# Reading the interface between a minibinder and a DUF3455 protein

Our target is a DUF3455 domain-containing protein from Alphaproteobacteria.

Target sequence: MKRMSLAGLLTVALVSAAASAEIPAAIAVSGETLVVRLHAEGAQVYECKADASGKLAWQFREPIATLIEGGKTVGRHYAGPHWALDDGSIVAAKAVGRASGATAQDIPLLKLEATSHAGKGRLTDVTTVLRLDTKGGNAEGACPAAGALLSAPYSADYAFYRKGN

Starting binder sequence: QNEEDEKLTPEELWEKILIESDPKKAKEKVRIFVRKLKEKGLGDFDPKEFAAEILREISTQGVGLDVTFQDVLEGVEEGLAE

Predicted structure:
């Protein structure tokens, strides 16, 4: 008997023709004001781990990225996820929505809700972060041994929103 | 929360599973997802292989989740037992 896979089950259930908008409906923001949109350059870091059956696979570990505005480094993006700017402000968030990236090599677009803040600056009142215009970042190739690390280059824009006036 | 998840279609649950960062909530969503698949006659899979596929798809989201293979596997096995 042919064993059903996750991909087969999802294909039957998820036929849709979505119009390509930069901000798809699944991650749309309403009632909030854009604070800043920053460009990120860096990598998605994966670790090779064995599952219970001993099969090796890349599992996401953390982002390592520089935040750039007008060609100038203004902060960094790191595990949590966190965004920290040179003005001293930091926001952490958790994902609440997603949409597909443009290609299979591009990580998904995300909507994230802020969970905590530190410092004072441009990120202090941020309530929502969007990951947009993603390029790369997916792990490719064989996972050679438990404990191996892979840095998959990526870029994206992060758009930071606050509640309206 | 469990009551809200119980009202979702398998497709809606899947979208939430992909980005769930809390291991206990991820396990519970996987349980409900698998039970709903089983109710539709779509529960004929190897639990360990299915759990591994779920975890691989979670990893492609790039959000730094604390969800482990064991969390997902327990959700799958509990959903199948219902």
């Amino acid at each position: 008997m042919k064993r059903m896979s996750l991909a087969g089950l999802l294909t039957v259930a998820l036929v849709s023709a979505a119009a390509s908008a930069e901000i798809p409906a699944a991650i749309a923001v309403s009632g909030e004001t854009l604070v800043v949109r920053l460009h990120a350059e860096g990598a998605q870091v994966y670790e090779c781990k064995a599952d219970a059956s001993g099969k090796l696979a890349w599992q996401f570990r953390e982002p390592i990225a520089t935040l750039i505005e007008g060609g100038k480094t203004v902060g960094r993006h790191y595990a949590g996820p966190h965004w920290a700017l040179d003005d001293g402000s930091i926001v952490a968030a958790k994902a609440v929505g997603r949409a597909s990236g443009a290609t299979a090599q591009d990580i998904p677009l995300l909507k994230l809700e802020a969970t905590s803040h530190a410092g004072k600056g441009r990120l202090t009142d941020v309530t929502t972060v969007l990951r947009l215009d993603t390029k790369g970042g997916n792990a490719e190739g064989a996972c050679p041994a438990a404990g191996a690390l892979l840095s998959a280059p990526y870029s994206a824009d992060y758009a930071f929103y606050r509640k309206g006036n | 929360q469990n009551e809200e998840d119980e009202k979702l279609t398998p497709e809606e649950l899947w979208e939430k599973i992909l980005i769930e960062s809390d291991p206990k909530k991820a396990k519970e969503k996987v349980r409900i997802f698998v039970r709903k698949l089983k109710e539709k006659g779509l529960g004929d899979f190897d639990p360990k292989e299915f759990a591994a596929e779920i975890l691989r798809e979670i990893s492609t989201q790039g959000v730094g989740l604390d969800v482990t293979f064991q969390d997902v596997l327990e959700g799958v096995e509990e959903g199948l037992a219902e």

Every structure and binding outcome here is computed rather than measured.

## Against the target's N-terminal helix

W14T, when placed in the starting binder, shifts predicted binding unfavorably. W14, in the binder's second helix, rests against target L6 and L10. The threonine variant cannot be placed reliably on the target, but a small polar side chain plausibly covers those leucines poorly. We keep W14.

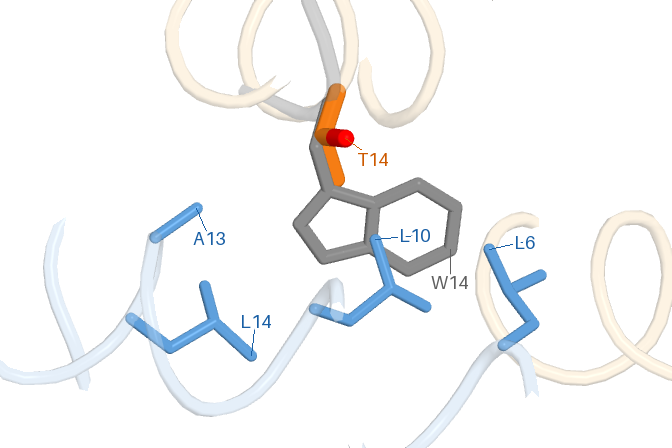
W14T beside target L6, L10, A13 and L14, with the old side chain in gray, the new one in orange and target residues in blue. The close-ups each come from a single predicted structure, whose polar contacts are dashed; the description keeps to bonds found in a majority of the models.

With E53D/E57R in place, predicted binding is much weaker than for the start. In the binder's fourth helix, E53 lies against target S5 and L6 and hydrogen-bonds to the L6 backbone, while E57 only grazes L6. Aspartate may be too short for that bond, but with two mutations and no trustworthy pose, we cannot assign blame. Neither stays.

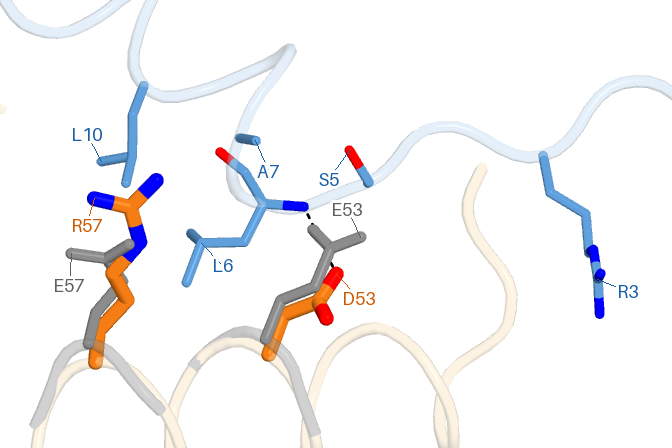
E53D/E57R with target R3, S5, L6, A7 and L10.

## Around target D51 and Q59

We try L55T, and modelled binding holds about steady. Binder L55, also in the fourth helix, leans on target Q59, whereas threonine finds no lasting partner. Elsewhere, binder S59 gains a backbone hydrogen bond with target F60, and binder Q61 loses one to target R131. These changes may offset each other. We stay with the start.

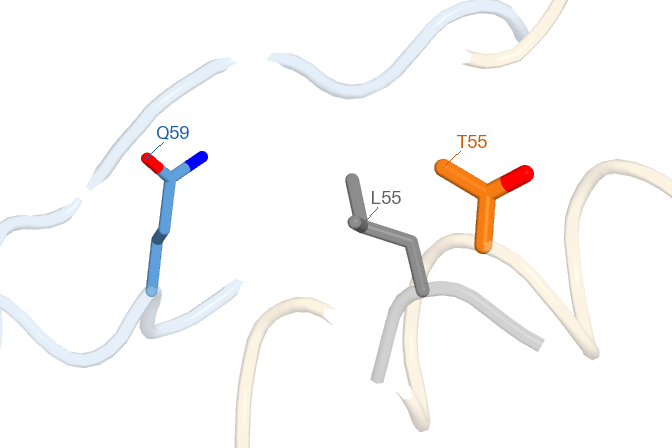
L55T beside target Q59.

Following F69D, the complex is predicted to be far more stable. The phenylalanine, in the binder's fifth helix, simply rests on target A52. Aspartate sits against both target D51 and A52 and hydrogen-bonds to the A52 backbone and to target Q59. Farther off, binder D44 gains a salt bridge with target R3. The likely lesson is that this patch offers hydrogen-bond donors, which a carboxylate can use much better than a phenyl ring. We carry F69D forward.

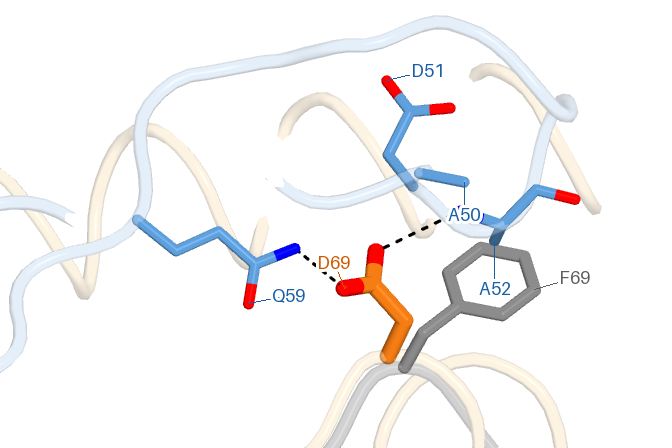
F69D with target A50, D51, A52 and Q59.

Carrying R56Y, the binder forms a weaker predicted interaction than the best design so far. In that design, R56 reaches from the binder's fourth helix to make a salt bridge with target D51. Tyrosine has no positive charge and holds no steady contact, which probably outweighs a new contact between binder D46 and target R3. R56 stays.

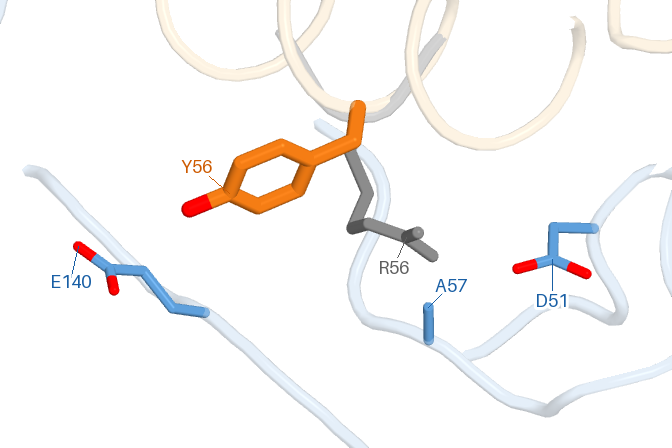
R56Y with target D51, A57 and E140.

## The target's strands and neighboring loops

Relative to the best design so far, I19V/A52Q seems to strongly disfavor complex formation in the prediction. Binder I19, in the second helix, lies across the target strand from A95 to R98, and the binder's own A52, in the fourth helix, sits against target D51. Valine might cover too little, or glutamine might crowd its neighbor. No dependable pose emerges and neither mutation is tested alone, so the cause stays open. We keep neither.

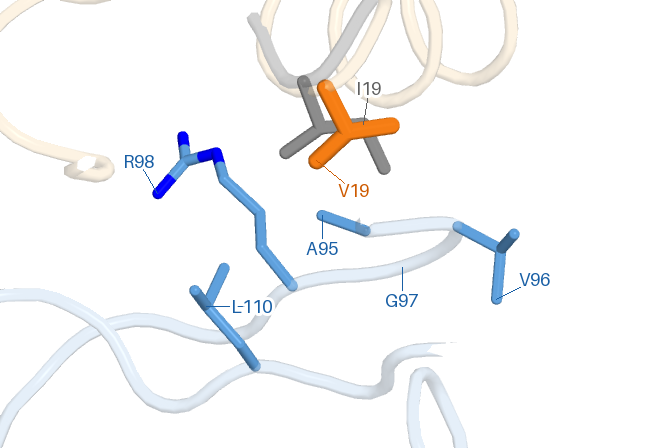
I19V with target A95, V96, G97, R98 and L110.

K48E/L65P, placed in the best design so far, shifts predicted binding favorably. In the binder's fourth helix, K48 touches target S53, while its replacement touches target A52. In a binder loop, L65 has no consistent partner, but proline settles against target F60 and R61. Meanwhile, the backbone of binder G62 loses a hydrogen bond to target R131. Proline may stiffen the loop, or the charge reversal may help. We cannot separate the two, and both go forward.

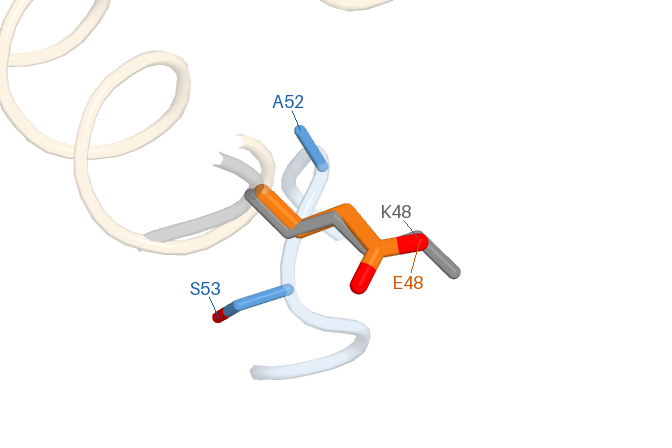
K48E beside target A52 and S53.

With S21N/D69E in place, computed binding is far weaker than for the best design so far. Binder loop residue S21 brushes target K94, and asparagine loses even that. Binder E69 still touches target D51 and A52, but the hydrogen bonds to target A52 and Q59 disappear, and binder P65 comes away from target F60 and R61. Glutamate keeps the charge, so its extra length may spoil the geometry, although S21N could contribute. We drop both.

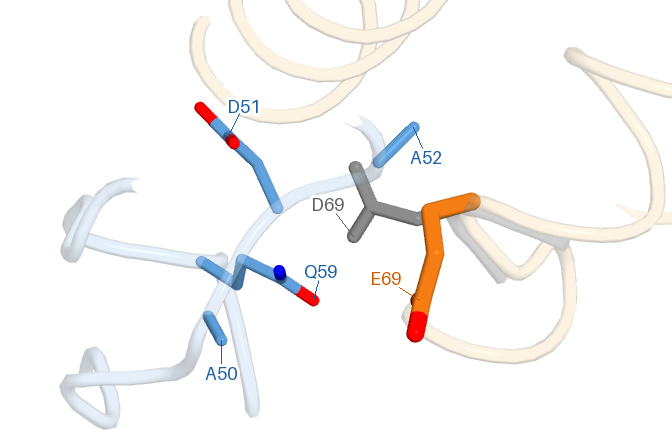
D69E with target A50, D51, A52 and Q59.

We try E15S, and modelled binding drops sharply. E15, in the binder's second helix, lies along target R98 and forms a salt bridge with it. Serine, short and neutral, hardly reaches the arginine, and binder E53 also loses a hydrogen bond to the backbone of target A7. The missing charge pair is the likeliest explanation, and we keep E15.

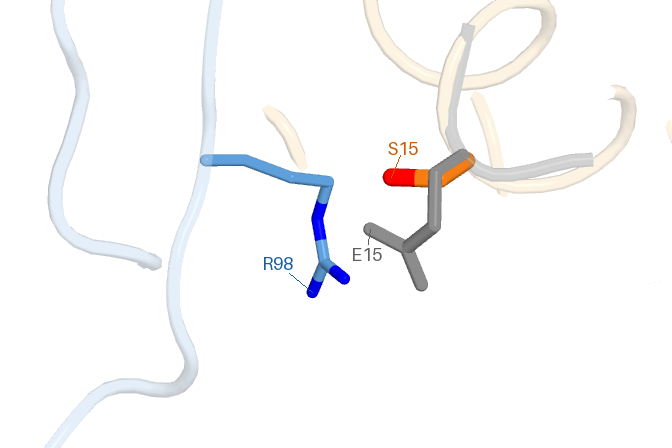
E15S beside target R98.

## Where the binder's fourth helix meets its loop

Following T60K, the predicted complex is more stable. Threonine and lysine alike only skim target I107, P108 and N138, and binder P65 loosens its hold on target F60 and R61. The contacts do not explain this gain. T60K joins the best design so far.

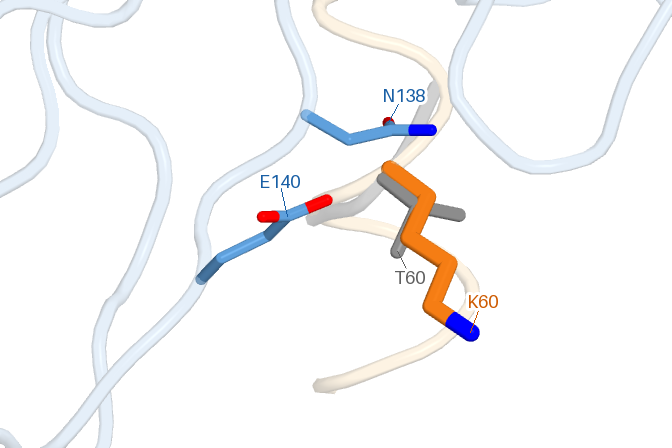
T60K with target N138 and E140.

Carrying G62V, the binder is expected to interact far more weakly than the best design so far. Binder loop residue G62 lightly touches target Q44, F60 and R131, while valine makes no persistent contact. The effects spread: binder A52 leaves target D51, binder I54 leaves target L6, and binder R56 approaches the like-charged target K55. Some contacts form too, including a backbone hydrogen bond between binder S59 and target F60. Glycine may allow a loop shape that branched valine resists. We keep G62.

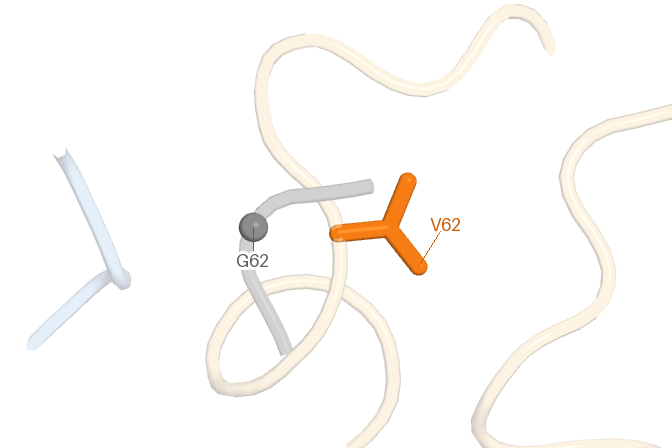
G62V with the old binder laid onto the new pose and no target residue close enough to be drawn.

## Around target R98

Relative to the best design so far, E15W/P65E is predicted to strongly disfavor complex formation. Tryptophan still lies against target R98 but cannot make the salt bridge, and binder Q61 stops packing against that arginine. In the binder loop, E65 loses proline's faint touch on target F60 and R61. Binder D46 and S59 gain contacts, apparently too little to compensate. The result echoes E15S, though P65E may share the blame. Neither is kept.

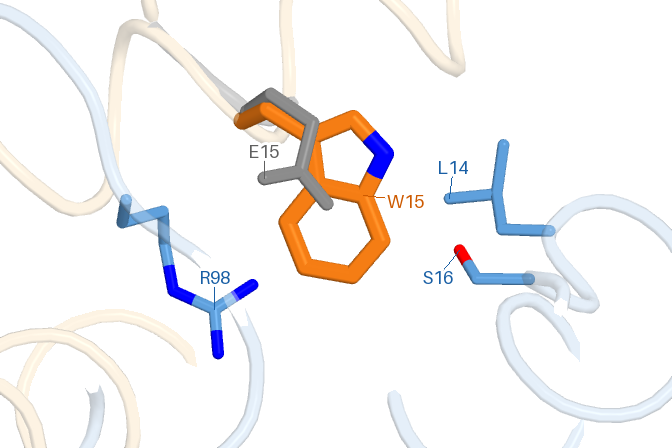
E15W with target L14, S16 and R98.

L18D, placed in the best design so far, shifts predicted binding very unfavorably. L18, in the binder's second helix, presses against target R98. You might expect an aspartate to suit an arginine, yet the variant has no reliable pose. Arginine also offers a hydrocarbon stem and a flat face, and leucine probably covers such surface better than a short, charged side chain. L18 stays.

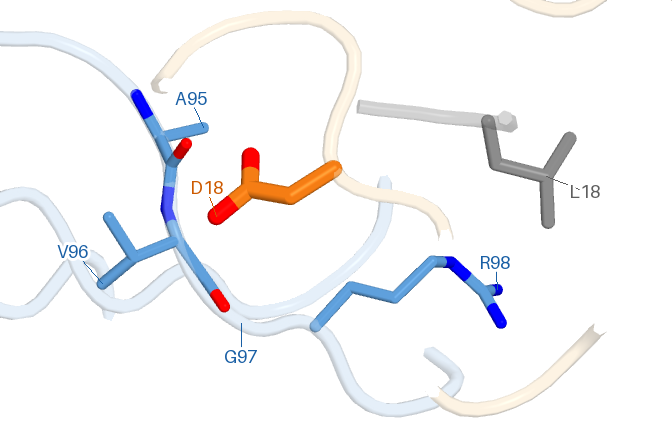
L18D laid onto the earlier design's pose, with target A95, V96, G97 and R98.

## Target A52 and the N-terminal leucines

With L73W in place, predicted binding is weaker than for the best design so far. L73, in the binder's fifth helix, scarcely reaches target A52. Tryptophan makes fuller contact, and binder P65 regains contact with target R61, but binder D69 loses its hydrogen bond to the target A52 backbone. The added bulk seems to cost a more valuable polar contact, so we keep L73.

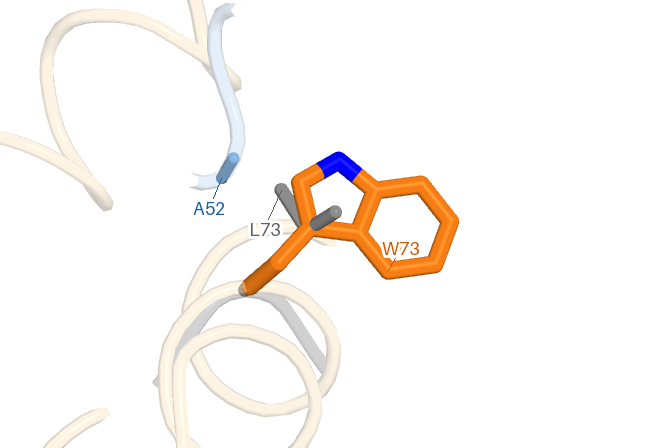
L73W beside target A52.

We try W14F, and modelled binding stays about level. In the best design so far, binder W14 covers target L6, L10 and L14, and phenylalanine retains L6 and L10. Set beside W14T, this suggests that a large hydrophobic ring is enough, whether or not it is an indole. With no clear gain, W14 remains.

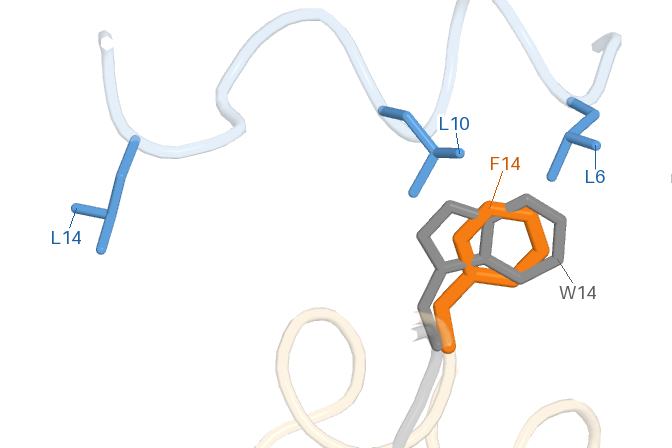
W14F with target L6, L10 and L14.

## The whole interface

The best design overall carries K48E/T60K/L65P/F69D. It is predicted to bind far better than the start, and its interface is modelled with confidence.

Its sequence: QNEEDEKLTPEELWEKILIESDPKKAKEKVRIFVRKLKEKGLGDFDPEEFAAEILREISKQGVGPDVTDQDVLEGVEEGLAE

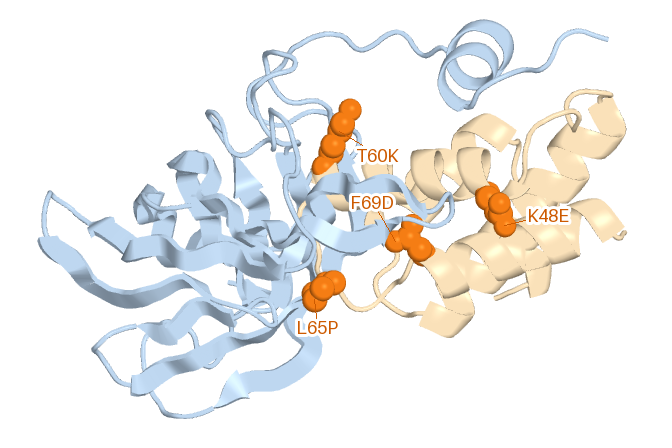
The whole final complex, with the target in pale blue, the binder in pale orange and side chains that differ from the start as orange spheres.

So what does this target want? Against its N-terminal leucines, the predictions favor an aromatic residue at binder position 14. Binder L42, F50 and I54 add hydrophobic contact in that region, and E53 hydrogen-bonds to the target backbone. Around target R98, they favor glutamate at binder position 15 for the salt bridge and leucine at 18 for packing, with binder I19 covering the strand and Q61 hydrogen-bonding to the arginine.

Near target D51, A52 and Q59, the predictions favor arginine at binder position 56 and, especially, aspartate at 69. They also favor lysine at binder position 60, glycine at 62, and E48 and P65 taken as a pair.

They argue against removing the salt bridges of binder E15 and R56, putting small polar residues at binder positions 14 or 18, and adding bulk at 62 or 73. Changing the length of the binder's acids at 53 and 69 also looks risky, although that evidence comes only from paired mutations.